Biochemist: The target is a bacterial DUF7662 domain-containing protein.

Target sequence: MAKYAPLHEHLKSQIKVEIVMDFGEIEKIIGSKLPPSARKYSAWWAKGEAGQHVQKRAWLDAGYIVENFDIIRQRVTFQRRRS

Starting antibody Fv: VH: QVQLQQSDAELVKPGASVKISCKASGYTSTKTDYHWAKQKPEQGLEWIGYIYLEDGETKYNEKFKGKATLTADKSSSTAYMQLNSLTSEDSAVYFCKRNGLFHWGQGTTLTVSS VL: DIQMTQSPASLSVSVGETVTITCRASENIDGVLAWYQQKQGKSPQLLVYAADDLLDGVPSRFSGSGSGTQYSLKINSLQSEDFGSYYCQHYINPLLTFGGGTRLEIK

Computed backbone of the complex, before any changes:
Amino acid sequence: MAKYAPLHEHLKSQIKVEIVMDFGEIEKIIGSKLPPSARKYSAWWAKGEAGQHVQKRAWLDAGYIVENFDIIRQRVTFQRRRS
Amino acid sequence: QVQLQQSDAELVKPGASVKISCKASGYTSTKTDYHWAKQKPEQGLEWIGYIYLEDGETKYNEKFKGKATLTADKSSSTAYMQLNSLTSEDSAVYFCKRNGLFHWGQGTTLTVSS
Amino acid sequence: DIQMTQSPASLSVSVGETVTITCRASENIDGVLAWYQQKQGKSPQLLVYAADDLLDGVPSRFSGSGSGTQYSLKINSLQSEDFGSYYCQHYINPLLTFGGGTRLEIK
Repeated sequence: MAKYAPLHEHLKSQIKVEIVMDFGEIEKIIGSKLPPSARKYSAWWAKGEAGQHVQKRAWLDAGYIVENFDIIRQRVTFQRRRS
Repeated sequence: QVQLQQSDAELVKPGASVKISCKASGYTSTKTDYHWAKQKPEQGLEWIGYIYLEDGETKYNEKFKGKATLTADKSSSTAYMQLNSLTSEDSAVYFCKRNGLFHWGQGTTLTVSS
Repeated sequence: DIQMTQSPASLSVSVGETVTITCRASENIDGVLAWYQQKQGKSPQLLVYAADDLLDGVPSRFSGSGSGTQYSLKINSLQSEDFGSYYCQHYINPLLTFGGGTRLEIK
């Protein structure tokens, strides 16, 4: 989670139930580019990977899941897990 | 928590039009999709289309082109669906849904009686 | 558009039995799939997202599985409150497509 630790800290500090972020905002927060697969595949945001890294932990451990992926508009929506 | 409140049930005559609303409350972004679905009694859900609140972009299920028109009021976070040239086949419960997973309206029952 | 084919259309089972409902997508959806429960006269309620992640508060007797084009919802030790309709839904792109539904009736 080292690359995505700043995203985790950002989301953990939020009080909103729903957080919309452009990919560019996420890149500013993490200090680096998102990988090409994050820009192409909604599954990069949606799937948990047994034995794989690790980006999903940045938002899951902060109490959020990804509920919407807009690859064309380069944006993702995080929703607080507890409903 | 985001809540979606739909307009009240409608009883209308064939040939009329109706406009169903779906108002979001809570802390909401305009960078969001509103989807509409149709459910006839004891039947499944049929996707009608979506509208993107920020810029008004729409996309429709081909089956509903010409039947449904989606609009939105960005300032009030309200989506609308107009159904035209109503027939008894349009009698159903219509749901709005915000984004992909969590938020459903309570449904609006439309009855088209001849 | 991606078509979802859900089976069975209906199922009559006793409390305590194990039920499996399946959903097939017309093309790879990479696990971007949700399962909903709908009680009569109510809106659908989310049970499972991302194919196999259970929403907090949903009983652990529910589980989702699958990948690619083939997905399942399993209910172990069915309870009387589990009757109703179940729908799969993909949420790739802004388009939403639902399976035809499974009506679960308690004997």

Structural biologist: All the structures and binding changes here are computed predictions, not measurements.

Biochemist: Numbering each chain sequentially, with H: for heavy, L: for light and no prefix for the target, what does L:Y49R do?

Structural biologist: Predicted affinity falls sharply. Framework residue L:Tyr49 rests against Ile65, and with arginine the antibody cannot be placed reliably. Trading a ring for a charge beside a hydrophobic residue may be costly in this setting.

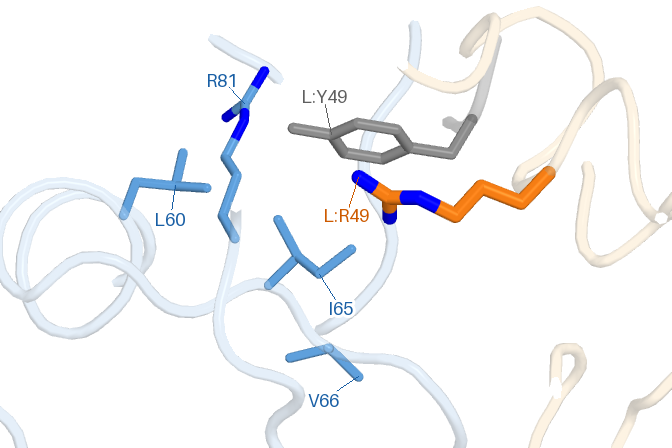
L:Y49R near Ile65 and Arg81, with the old side chain gray, the new one orange and target residues blue. Throughout, dashed lines are the polar contacts of just the one model drawn; some don't hold up in repeat predictions, and the text doesn't count them.

Biochemist: What about H:Y52E, H:F102H, L:V32L and L:Y49I together?

Structural biologist: That design is predicted to bind far worse. Originally H:Tyr52 meets Arg73 and Arg75, H:Phe102 covers Ile65, Glu67 and Gln79, L:Val32 touches Ala46, and L:Tyr49 touches Ile65. No dependable new arrangement emerges. Lost aromatic packing may matter, but no single substitution can be blamed.

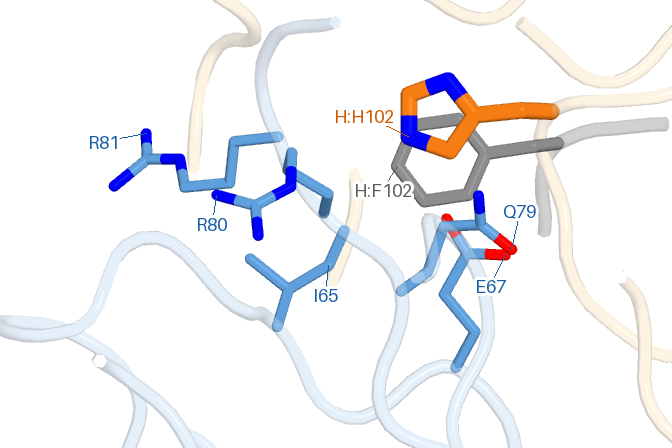
H:F102H beside Ile65, Glu67 and Gln79.

Biochemist: And L:Y91A, in CDR-L3?

Structural biologist: Predicted binding is greatly reduced. L:Tyr91 only grazes Ala46, Glu67 and Phe69, and the alanine design's placement is uncertain, so contacts explain little. Perhaps the ring supports the neighboring loops.

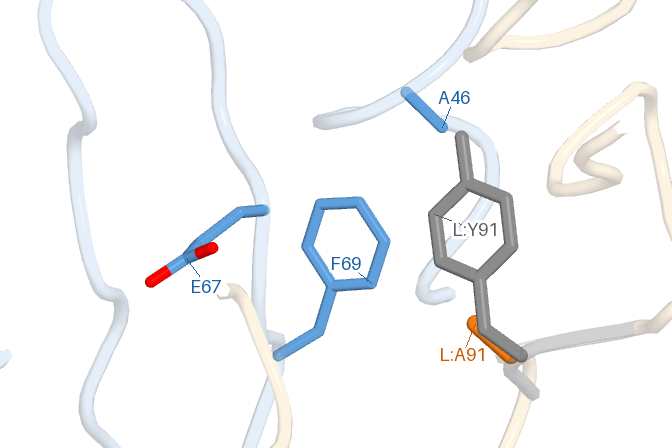
L:Y91A overlaid on the earlier pose, with Ala46, Glu67 and Phe69.

Biochemist: How does H:L101M with L:Y49P fare?

Structural biologist: It is predicted to bind worse. In CDR-H3, H:Leu101's packing against Glu67 gives way to backbone hydrogen bonds from H:Met101 and H:Gly100, while L:Pro49 still touches Ile65. H:Asn99 loses its hydrogen bond to Glu18, and L:Asp53 switches its salt bridge from Lys56 to Arg81. The rearrangement apparently costs more than it returns.

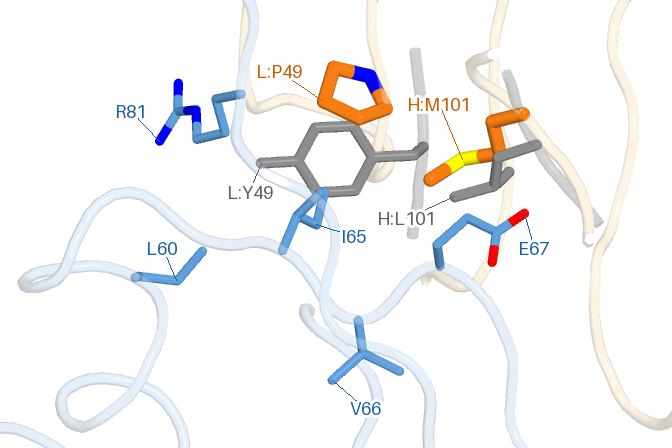
H:L101M and L:Y49P with Ile65, Glu67 and Arg81.

Biochemist: What happens with L:V32I?

Structural biologist: Predicted affinity falls. This CDR-L1 residue keeps its Ala46 contact and, one carbon larger, also reaches Ser42. That added contact does not explain the loss.

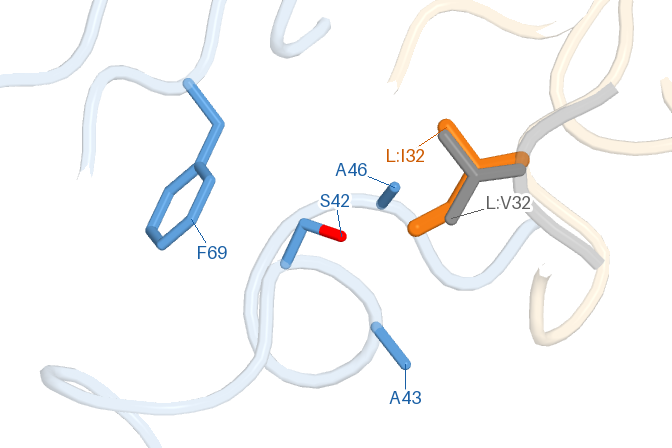
L:V32I near Ser42, Ala43 and Ala46.

Biochemist: And L:V32I combined with H:L101H?

Structural biologist: Predicted binding is reduced. L:Ile32 again reaches Ser42 and Ala46. H:His101 keeps leucine's packing against Glu67 and adds hydrogen bonding to it, as does the H:Gly100 backbone. Those bonds are evidently not enough to make the pair favorable.

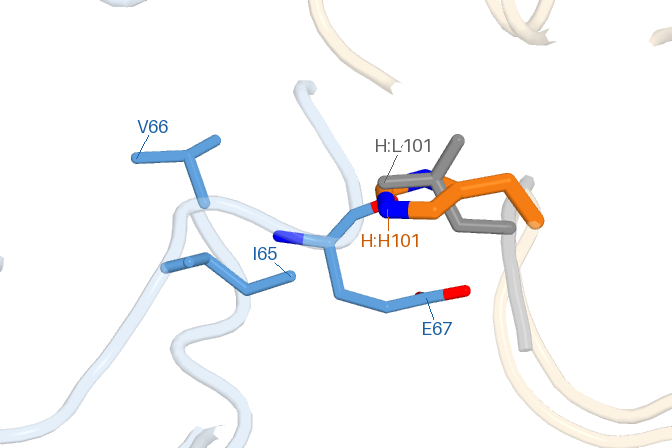
H:L101H beside Ile65, Val66 and Glu67.

Biochemist: What does L:P94Q do?

Structural biologist: Predicted affinity rises greatly, and this replaces the starting antibody as the working design. L:Pro94 in CDR-L3 has no consistent target contact, whereas glutamine lies against Asp70 and hydrogen-bonds to it. Its longer side chain offers an amide donor, which probably suits that carboxylate. Removing proline may also relax the loop.

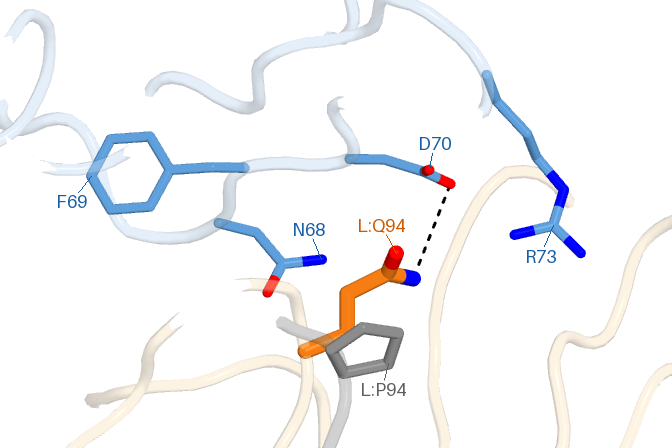
L:P94Q with Asn68, Phe69 and Asp70.

Biochemist: On that background, what about H:K31Y and H:Y52W?

Structural biologist: The pair is predicted to bind much worse. H:Lys31 lies against Val20 and Arg75, despite sharing the arginine's charge, and H:Tyr52 touches Arg73 and hydrogen-bonds to Arg75. The new contacts are uncertain, but the bulkier rings may fit poorly, and tryptophan lacks tyrosine's hydroxyl.

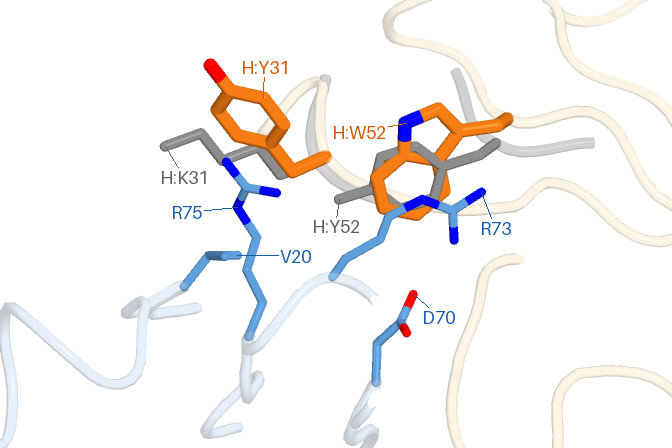
H:K31Y and H:Y52W near Val20, Arg73 and Arg75.

Biochemist: And L:A50V, in CDR-L2?

Structural biologist: Predicted binding is strongly reduced. Alanine just brushes Ala46 and Lys47. Valine presses against Ala46, but L:Val32 loses contact with Ala43 and H:Asn99 loses its hydrogen bond to Glu67. The branched side chain may push the surfaces out of register.

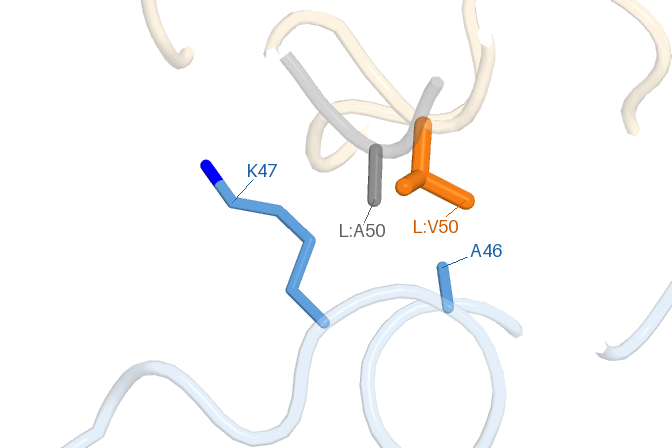
L:A50V beside Ala46 and Lys47.

Biochemist: What comes of H:D33Y with H:R98L?

Structural biologist: Predicted affinity falls. In CDR-H1, H:Asp33 hydrogen-bonds to Asn68, while tyrosine lies across Asn68 and Asp70 and hydrogen-bonds to Asp70 and Arg73. However, H:Arg98's salt bridge to Glu18 disappears, leaving a leucine that only skims Glu67. L:Asp56 also loses its bridge to Arg81, and L:Tyr91 its packing against Phe69. These losses plausibly outweigh the gains.

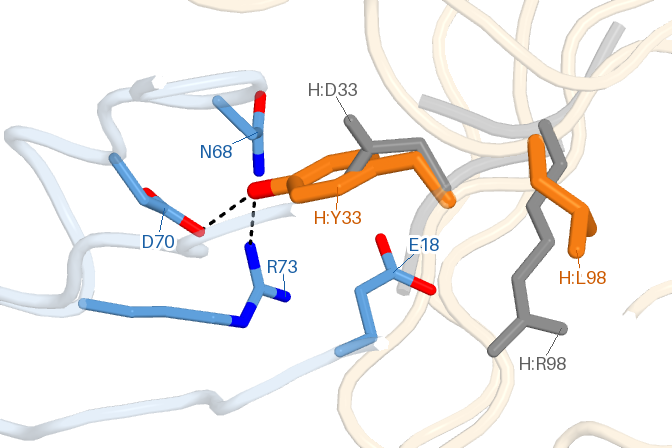
H:D33Y and H:R98L with Glu18, Asn68, Asp70 and Arg73.

Biochemist: And H:D33Y with H:G100N?

Structural biologist: Predicted binding is improved, so both enter the working design. H:Tyr33 makes the same new contacts, now with H:Arg98 retained. Where H:Gly100 hardly meets the target, asparagine settles against Glu67, forms hydrogen bonds involving both backbones, and bonds to Asn68. Elsewhere H:Gln1 bonds to Ser83 and L:Asp56 pairs with Arg82, although H:Tyr27 leaves Glu18 and H:Asn99 loses its Glu67 bond. Better polar pairing along this target strand probably helps, but neither substitution is tested alone.

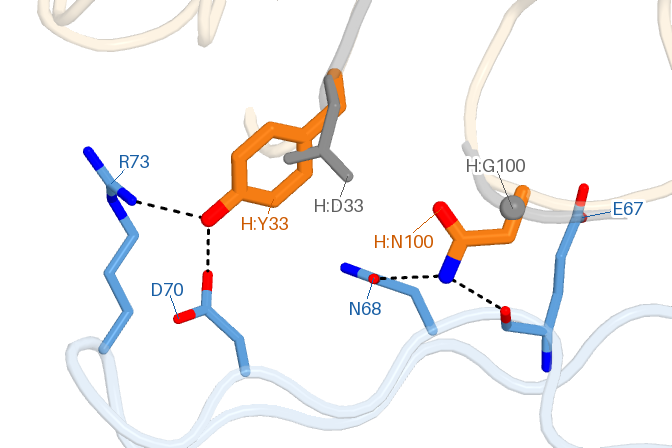
H:D33Y and H:G100N with Glu67, Asn68, Asp70 and Arg73.

Biochemist: What about H:Y33P, H:Y52K, H:L101I and L:D52I?

Structural biologist: That design is predicted to bind far worse, with no trustworthy placement. It removes the tyrosines contacting Asn68, Asp70, Arg73 and Arg75 and alters the leucine against Glu67, while L:Asp52 has no stable contact to lose. Lysine near the arginines could be repulsive, though the effects cannot be separated.

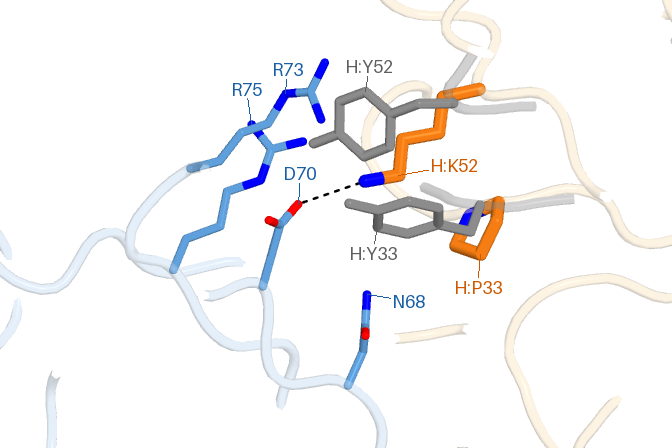
H:Y52K and H:Y33P near Asp70, Arg73 and Arg75.

Biochemist: How does L:Y49R behave in the current working design?

Structural biologist: Predicted binding is essentially unchanged, and the substitution is not kept. Arginine preserves the Ile65 contact and hydrogen-bonds to the Lys47 backbone, but sits near positively charged Arg81. L:Asp53 and L:Leu54 gain bonds to Arg81, perhaps offsetting that repulsion, and H:Tyr27 returns to Glu18. Given its large penalty in the starting antibody, this substitution's effect appears to depend on the rest of the interface.

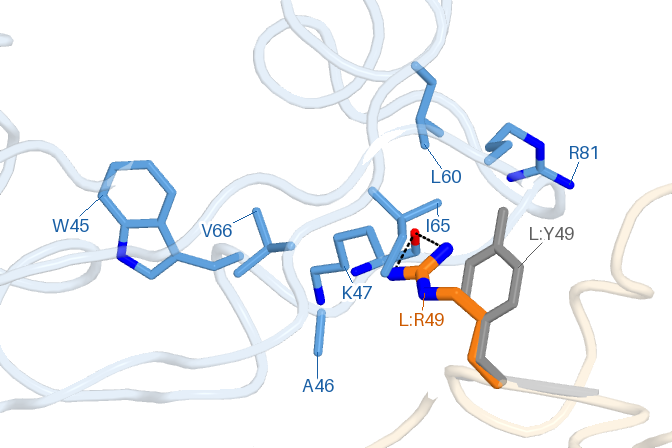
L:Y49R with Lys47, Ile65 and Arg81.

Biochemist: What do H:S29G, H:T32V, L:D30N and L:N93D do together?

Structural biologist: Predicted affinity rises, and all four join the working design. H:Ser29's faint contacts with Glu18 and Val20 vanish, as do L:Asn93's with Ser42, Phe69 and Ile71. L:Asn30 touches Ala43 more lightly than aspartate does, and neither H:Thr32 nor H:Val32 holds a target contact. The gain is a backbone hydrogen bond from L:Ile92 to Ser42. The loops may settle differently, but the substituted residues' own contacts do not explain the improvement.

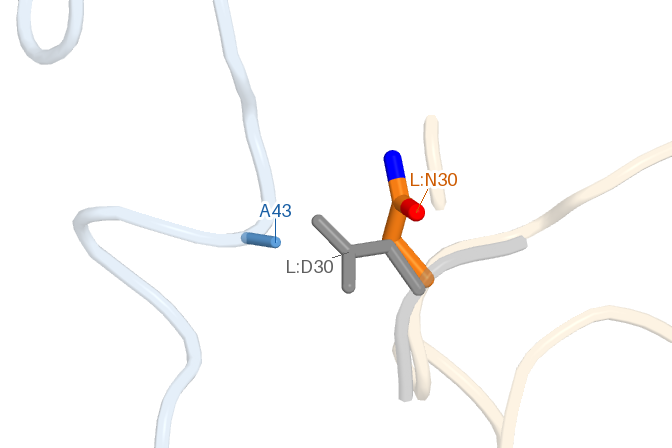
L:D30N beside Ala43.

Biochemist: And H:L101Y?

Structural biologist: It is predicted to bind worse. Tyrosine keeps leucine's Glu67 contacts, reaches Ile65 and hydrogen-bonds to the Val66 backbone, while H:Asn99 and H:Asn100 close against Asn68. Yet L:Val32 loses Ala46, and L:Ile92 loses its Ser42 bond. The heavy chain's gains may come at the light chain's expense.

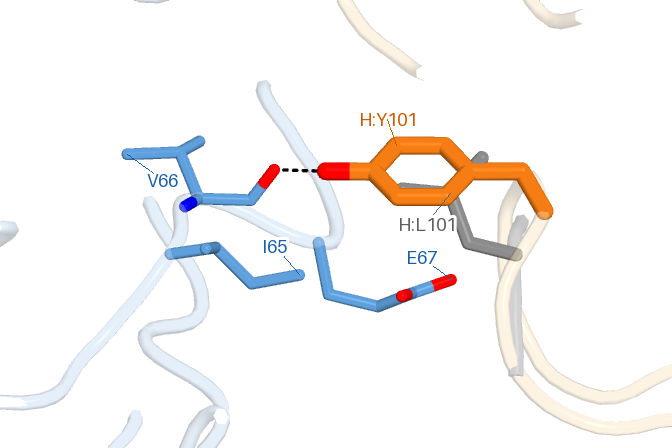
H:L101Y with Ile65, Val66 and Glu67.

Biochemist: Which design is best overall?

Structural biologist: The one carrying H:S29G, H:T32V, H:D33Y, H:G100N, L:D30N, L:N93D and L:P94Q, which is predicted to bind far better than the starting antibody.

Its sequence: VH: QVQLQQSDAELVKPGASVKISCKASGYTGTKVYYHWAKQKPEQGLEWIGYIYLEDGETKYNEKFKGKATLTADKSSSTAYMQLNSLTSEDSAVYFCKRNNLFHWGQGTTLTVSS VL: DIQMTQSPASLSVSVGETVTITCRASENINGVLAWYQQKQGKSPQLLVYAADDLLDGVPSRFSGSGSGTQYSLKINSLQSEDFGSYYCQHYIDQLLTFGGGTRLEIK

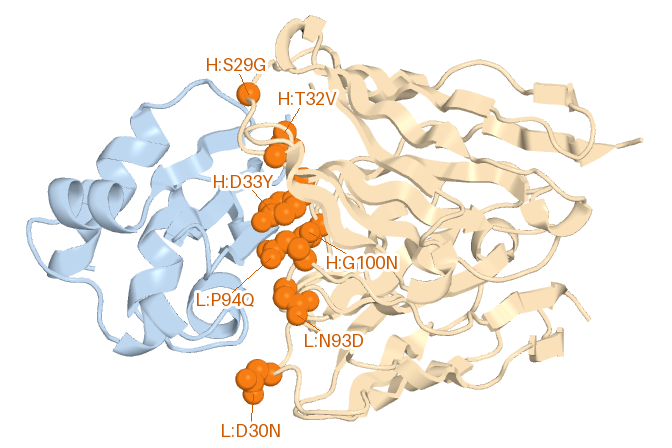
The final complex, with the target pale blue, the antibody pale orange and substituted side chains as orange spheres.

Biochemist: What does this target want from a binder?

Structural biologist: The predictions favor hydrogen-bonding partners along the strand from Glu67 to Asp70. The clearest case is L:Gln94, which in the final complex bonds to Asn68 and the Phe69 backbone, and H:Tyr33 and H:Asn100 are favored as a pair. Complementary charges surround them: H:Glu54, H:Asp55 and H:Glu57 face Arg73 and Arg75, H:Arg98 faces Glu18, and L:Asp56 faces Arg81. Aromatic H:Tyr52 lies against Arg73, while H:Phe102 and L:Tyr49 cover Ile65.

They also favor keeping L:Val32 and L:Ala50 small beside the Ala46 helix, and retaining H:Leu101 and the ring of L:Tyr91. They disfavor extra bulk against that helix and combinations that remove H:Tyr52 or H:Arg98. A new local contact is a poor guide when contacts elsewhere are lost.